Scientist: The target is a DUF952 domain-containing protein from Chloroflexota: MSEDHRIYHITTQKAWDQACSEGDYRADSLVSQGFIHCSRRDQALRVGNAFYKETPDLVLLHIDPTRLSAELRYDPPDHPSGTPPSTGEEERFPHLYGALNLEAVIAVTPMHLNDAGDYDERIFG

The starting binder is a nanobody, numbered sequentially along its chain: QVQLQESGGGLVQAGGSLKLSCTASGLTSSINVMGWFRQIARKKREFVASIGLKSGNTNYLDSVKGRFIISRDDAKNTLYLQMNSLKPEDTAVYYCAAITPIDAGLDGGDTAYWGQGTQVTVSS

Modelled complex:
Amino acid sequence: MSEDHRIYHITTQKAWDQACSEGDYRADSLVSQGFIHCSRRDQALRVGNAFYKETPDLVLLHIDPTRLSAELRYDPPDHPSGTPPSTGEEERFPHLYGALNLEAVIAVTPMHLNDAGDYDERIFG
Amino acid sequence: QVQLQESGGGLVQAGGSLKLSCTASGLTSSINVMGWFRQIARKKREFVASIGLKSGNTNYLDSVKGRFIISRDDAKNTLYLQMNSLKPEDTAVYYCAAITPIDAGLDGGDTAYWGQGTQVTVSS
């Protein structure tokens, strides 16, 4: 797996179905923040388990970054107001600065919790 | 407006225990996870623990599993972090977070509401 260059995006089945109907995928963050949040493989598991266990009907979009039409940057996460700026040691996440063109999505896999209540490698199909 | 207030930090010797509290007000229906993060010496803010507000499902940073216990009291809108067997590397500012997992991207807290932080210092 040293050559896996896919990036990933967690969203709802409903949002993905809407994107298929409309011809591209636009997360709310594109309007509010200027980019769509993505993850590398190991990041997707950590983010899913930390923050998404209460959200039903999730899917994982598998994205080939070489097929993206919008600019991809690897940025540190934003911090809330009043938090001091990081010194540059922040983990970087893929941020897509534009709509996600559908041909860049090469697979869609459902996200199910395992019997222990965790997401594991099965979310990748 | 979502407001989070941490308390319970302080100075403790290695091997000791502390219990952090976070009192929440103004939680909206879109907030369904709460958690703790920590910032070590202006390094990256790292996830420590989270709890689902409906299911009670928890998740922990591997290095704190078995030592830290996240819990909450629904009646008081209060989140807790019981920290046992503390080590000097646990020294950090600890932040309470209320999380709205919309359109993802919980890649470091841009969809989270944060408290002001409370300092935990573990002396050797």

Colleague: All structures and outcomes here are predicted rather than measured, so real binding may differ.

Scientist: Binder Gly52, in CDR2, only grazes target Glu54. What does G52A do?

Colleague: It ranks far worse than the starting design, which remains the current lead. The model cannot place this mutant with confidence. Perhaps the loop needs a backbone shape that glycine adopts easily.

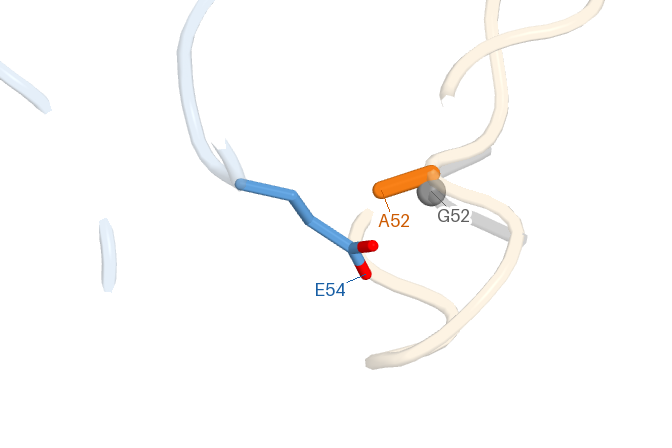
G52A near target Glu54, with the old side chain in gray, the new one in orange and target residues in blue. In every panel, a dashed line is a polar contact in that particular model; some don't hold up in repeat predictions, and the text doesn't count them.

Scientist: In CDR3, binder Gly105 hydrogen-bonds through its backbone to target His37 and Tyr52. What about G105M?

Colleague: The modelled interaction is about as strong, so glycine stays. Methionine rests against the same target residues, and that packing may compensate for the lost hydrogen bonds.

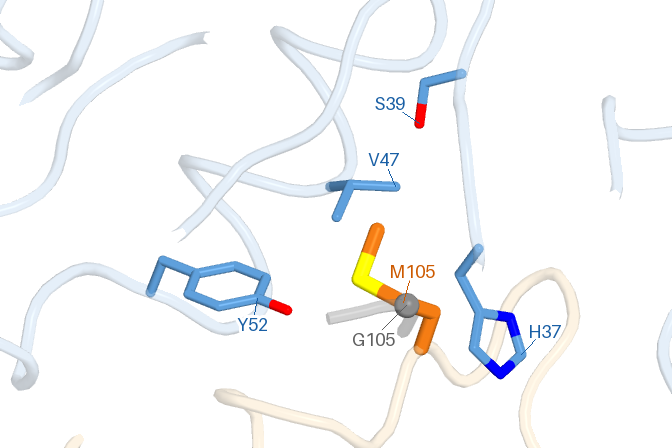
G105M with target His37, Ser39, Val47 and Tyr52.

Scientist: Binder Ile99, also in CDR3, lies against target Phe51. How does I99P fare?

Colleague: By the model, it is far less likely to bind, and no reliable arrangement emerges. Proline restricts the backbone and removes its amide hydrogen, so it may distort the base of the loop while sacrificing isoleucine's hydrophobic contact.

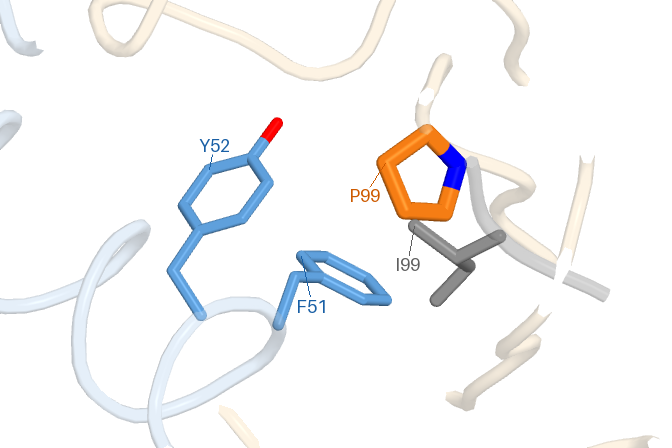
I99P beside target Phe51 and Tyr52.

Scientist: Back at binder Gly105, with its backbone bonds to target His37 and Tyr52, what happens with G105K?

Colleague: It ranks about level with the current lead and is not kept. Lysine just brushes target Ser29, Gln33 and His37. Together with methionine, this suggests that glycine's hydrogen bonds here are dispensable.

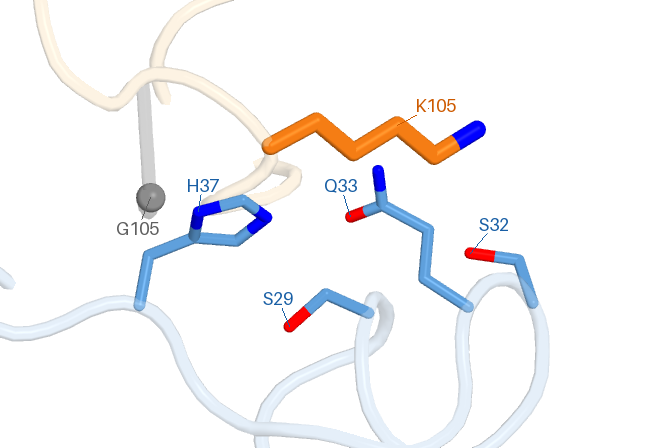
G105K near target Ser29, Gln33 and His37, with the old binder laid onto the new pose.

Scientist: And G108D? That glycine in the binder's CDR3 makes only glancing contact with target Asp78.

Colleague: The change is computed to be roughly neutral and is left out. Aspartate packs against target Pro77 and hydrogen-bonds to the backbone of target Asp78, but binder Gly105 loses its bond to target Tyr52. The gains and loss may cancel.

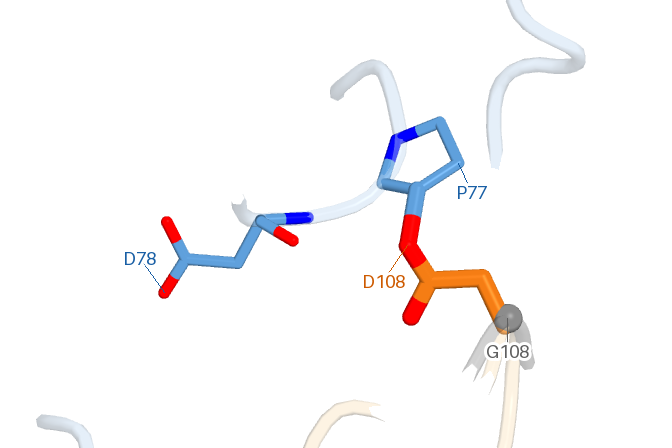
G108D with target Pro77 and Asp78.

Scientist: What does G52H do, where the binder's glycine skims target Glu54?

Colleague: It underperforms the current lead in silico. Histidine contacts target Phe51, Lys53 and Glu54 and hydrogen-bonds to the Lys53 backbone. Other contacts form too, but binder Thr58 loses its backbone bond to target Lys53, and binder Asp107 leaves target Phe93. As with alanine, replacing glycine may strain the loop.

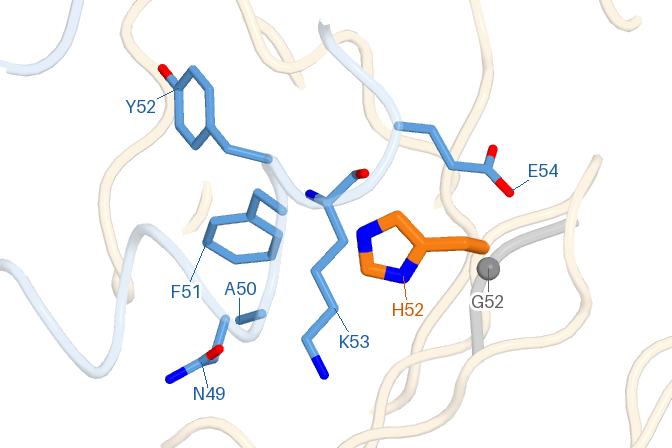
G52H alongside target residues Asn49 through Glu54.

Scientist: Binder Ser50, in CDR2, hydrogen-bonds to the backbone of target Ala50. What follows from S50P?

Colleague: The modelled interaction gets weaker. Proline still touches target Ala50 but cannot donate a hydrogen bond, which is a likely cause. Farther away, binder Arg45 gains a bond to the backbone of target Pro85, and binder Trp114 trades target Pro80 for Pro84.

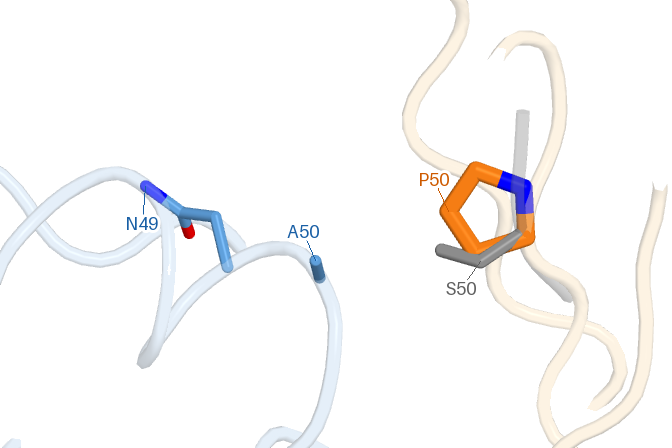
S50P beside target Asn49 and Ala50.

Scientist: In CDR1, binder Val33 sits against target Phe51. How about V33I?

Colleague: It ranks about the same, so valine stays. Isoleucine keeps that contact and also reaches target Glu54, while the binder's CDR3 gains some contacts and loses others. There seems to be room for a slightly larger hydrophobic side chain, without clear benefit.

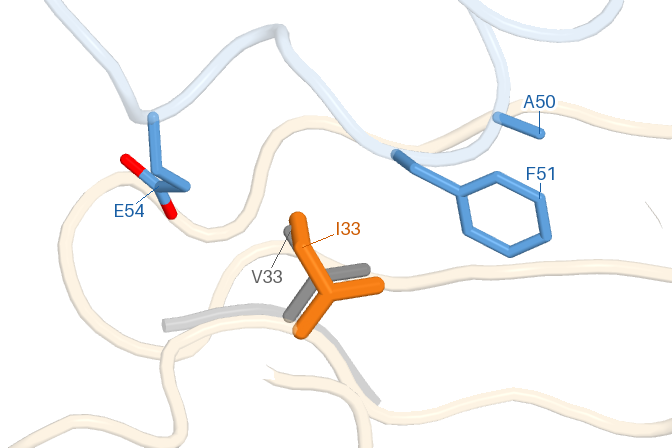
V33I with target Ala50, Phe51 and Glu54.

Scientist: Binder Asn59, in CDR2, rests on target Asn49. What does N59L give?

Colleague: It is computed to be highly unfavorable, with no dependable complex to inspect. Leucine is similar in size to asparagine, but its side chain cannot hydrogen-bond, so this spot may need a polar group.

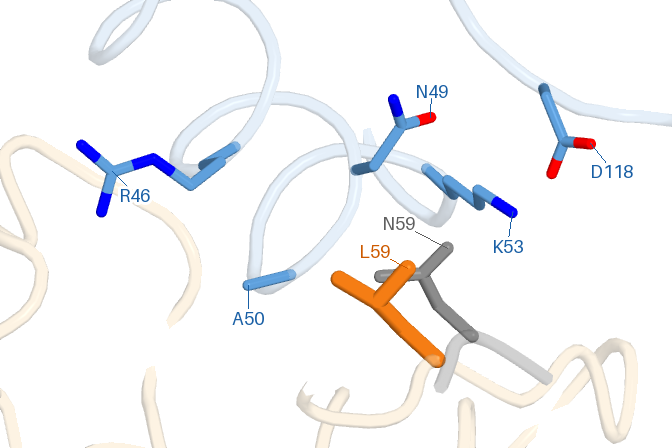
N59L near target Asn49, Ala50, Lys53 and Asp118.

Scientist: Binder Leu106, in CDR3, packs against target Phe51 and Tyr52. What about L106D?

Colleague: This mutant ranks better and becomes the current lead. Aspartate has different partners, hydrogen-bonding to target His37 and His95 and packing against target Pro77, Phe93 and His95. Histidines can donate hydrogen bonds to a carboxylate, which probably makes this patch a good match.

Binder Asp103 also no longer sits near the like charge of target Asp28, which may help. In exchange, binder Asp107 loses its bond to target His37, and binder Gly105 its bond to target Tyr52.

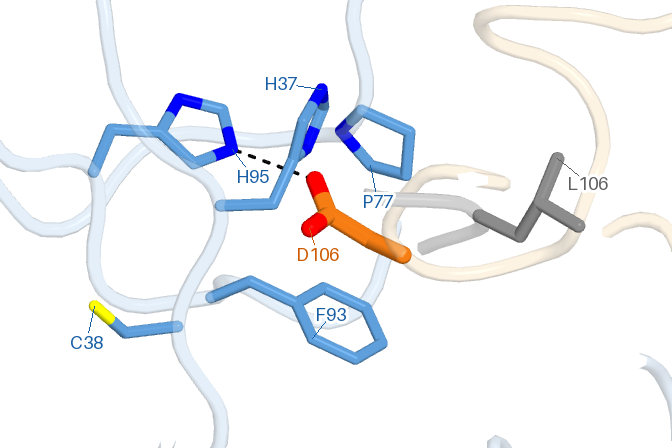
L106D with target His37, Pro77, Phe93 and His95, with the old binder laid onto the new pose.

Scientist: With L106D in place, neighboring binder Asp107 touches target Pro77 and lies near the negative charge of target Glu90. How does D107Y do?

Colleague: By the model, it is about as likely to bind, so it is not carried forward. Tyrosine hydrogen-bonds to target Arg46 and lies against target Arg46, Phe51 and Phe93. The local repulsion goes, but binder Asp103 again approaches target Asp28, possibly offsetting the gain.

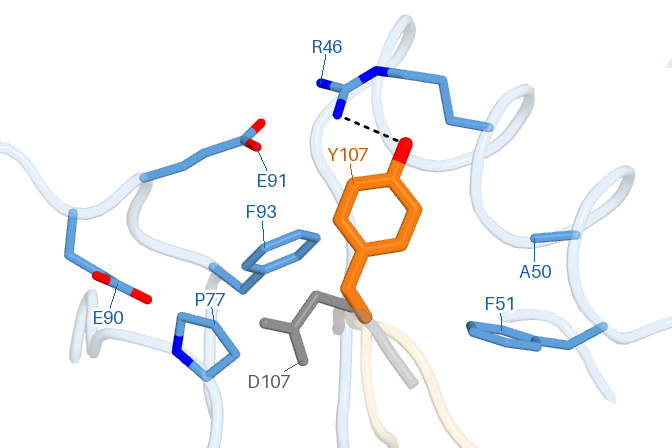
D107Y among target Arg46, Phe51, Pro77, Glu90 and Phe93.

Scientist: Binder Asn32, in CDR1, leans on target Glu54. What happens with N32F?

Colleague: It ranks worse than the current lead. Phenylalanine touches the same glutamate, and a nonpolar ring may suit that charged neighbor less well than an amide does. Binder Asp103 also comes near target Asp28, while binder Trp114 gains contact with target Pro80.

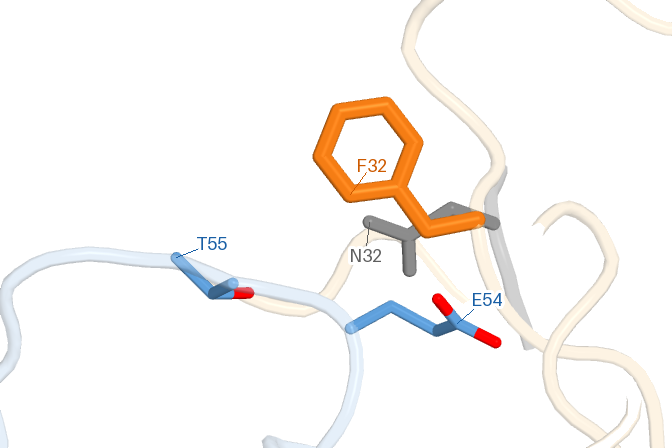
N32F beside target Glu54 and Thr55.

Scientist: And G52Y, at the binder glycine that lightly touches target Glu54?

Colleague: The modelled interaction weakens. The new tyrosine hydrogen-bonds to the target backbone from Asn49 through Lys53 and packs against target Phe51, Lys53 and Glu54. However, the binder shifts: its Asn59 gains a bond to target Lys53, but its Asn32 loses target Glu54, and its Asn57 loses packing with target Lys53 and a bond to target Gly117. Since little alanine also does badly, backbone freedom seems a better explanation than size alone.

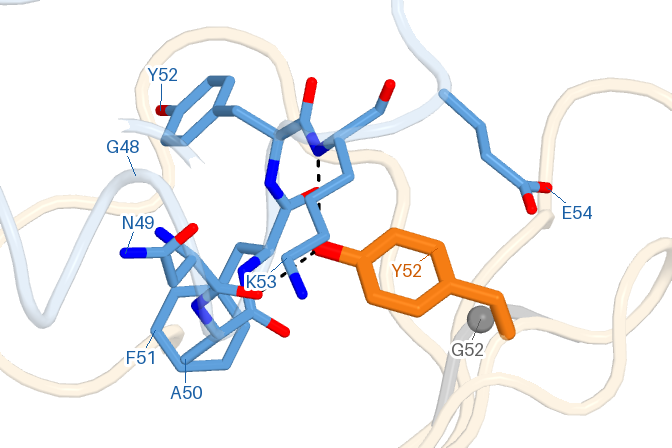
G52Y alongside target residues Gly48 through Glu54.

Scientist: In the current lead, binder Asn59 contacts target Asn49 and Ala50. What does N59T do?

Colleague: It outperforms the current lead in silico and takes its place, with L106D retained. Threonine keeps those contacts and adds hydrogen bonds to target Lys53 and the backbone of target Asn49. Binder Pro101 also picks up target Phe51. A compact side chain with a hydroxyl seems to suit these polar partners, which leucine could not satisfy.

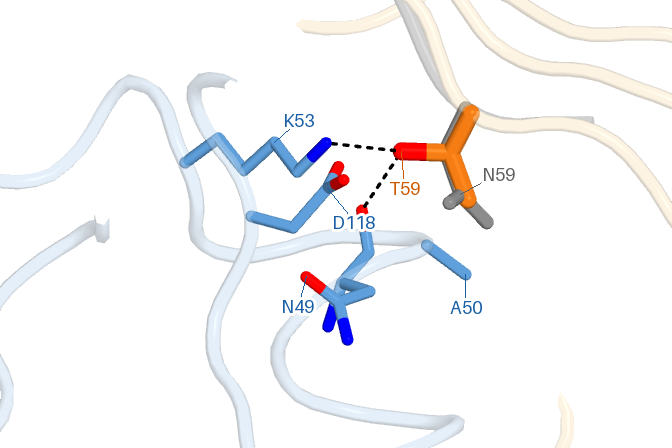
N59T with target Asn49, Ala50, Lys53 and Asp118.

Scientist: Binder Ser55, in CDR2, hydrogen-bonds to target Glu54 through both backbone and side chain. How does S55T compare?

Colleague: The ranking hardly moves, and serine stays. Threonine preserves those bonds and adds packing against the glutamate, while binder Lys43 gains a backbone bond to target Thr87. The shared hydroxyl probably makes the two residues interchangeable.

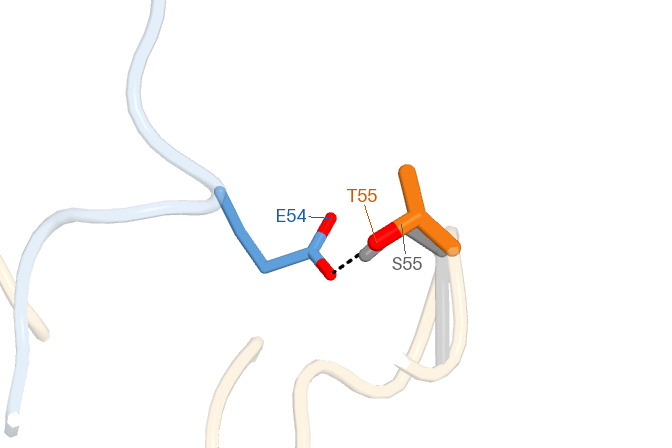
S55T beside target Glu54.

Scientist: Binder Val33 now rests against target Glu54. What about V33E?

Colleague: That mutant ranks far worse than the current lead, and its placement is too uncertain to read contacts from. Since uncharged isoleucine is tolerated, repulsion from target Glu54 or partial burial of the new charge is a plausible cause.

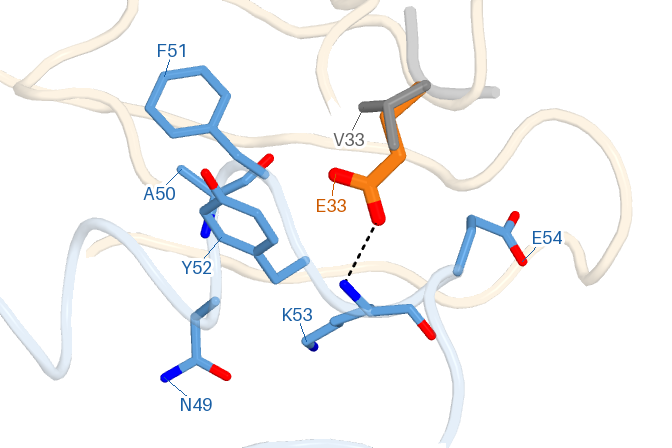
V33E near target residues Asn49 through Glu54.

Scientist: And S55D, where the binder's serine hydrogen-bonds to target Glu54?

Colleague: The modelled interaction gets much weaker. The backbone bond survives, but the side-chain bond gives way to a negative charge beside the glutamate, probably the main penalty. Despite some new contacts elsewhere, binder Asn32 and Val33 lose target Glu54, and binder Phe47 loses target Phe51.

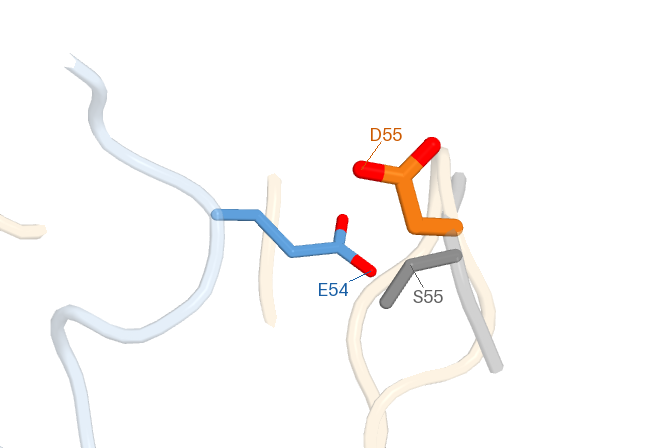
S55D beside target Glu54.

Scientist: Which design comes out best overall?

Colleague: The one carrying L106D and N59T. It ranks far better than the start, and its predicted interface is moderately confident. Its sequence is: QVQLQESGGGLVQAGGSLKLSCTASGLTSSINVMGWFRQIARKKREFVASIGLKSGNTTYLDSVKGRFIISRDDAKNTLYLQMNSLKPEDTAVYYCAAITPIDAGDDGGDTAYWGQGTQVTVSS

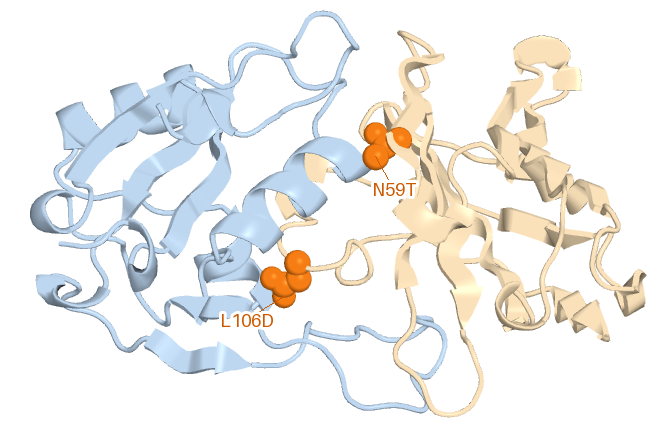
The whole final complex, with the target in pale blue, the binder in pale orange and the side chains that differ from the start as orange spheres.

Scientist: So what does this target want from a binder?

Colleague: The predictions favor well-placed polar groups around a hydrophobic contact. Target Phe51 is covered by binder Phe37, Phe47, Ile99, Pro101 and Ala104. Target His37 and His95 suit an aspartate at binder position 106, while target Asn49 and Lys53 suit a threonine at binder position 59. Hydroxyl side chains at binder positions 50 and 55 serve the target's Ala50 backbone and Glu54, respectively.

They also favor keeping binder Gly52, even though bulky replacements add contacts. Near target Glu54, they count against acidic residues at binder positions 33 and 55 and phenylalanine at 32. Proline at binder positions 50 or 99 and leucine at 59 are likewise disfavored, whereas binder positions 105, 107 and 108 accept the changes tried with little predicted effect.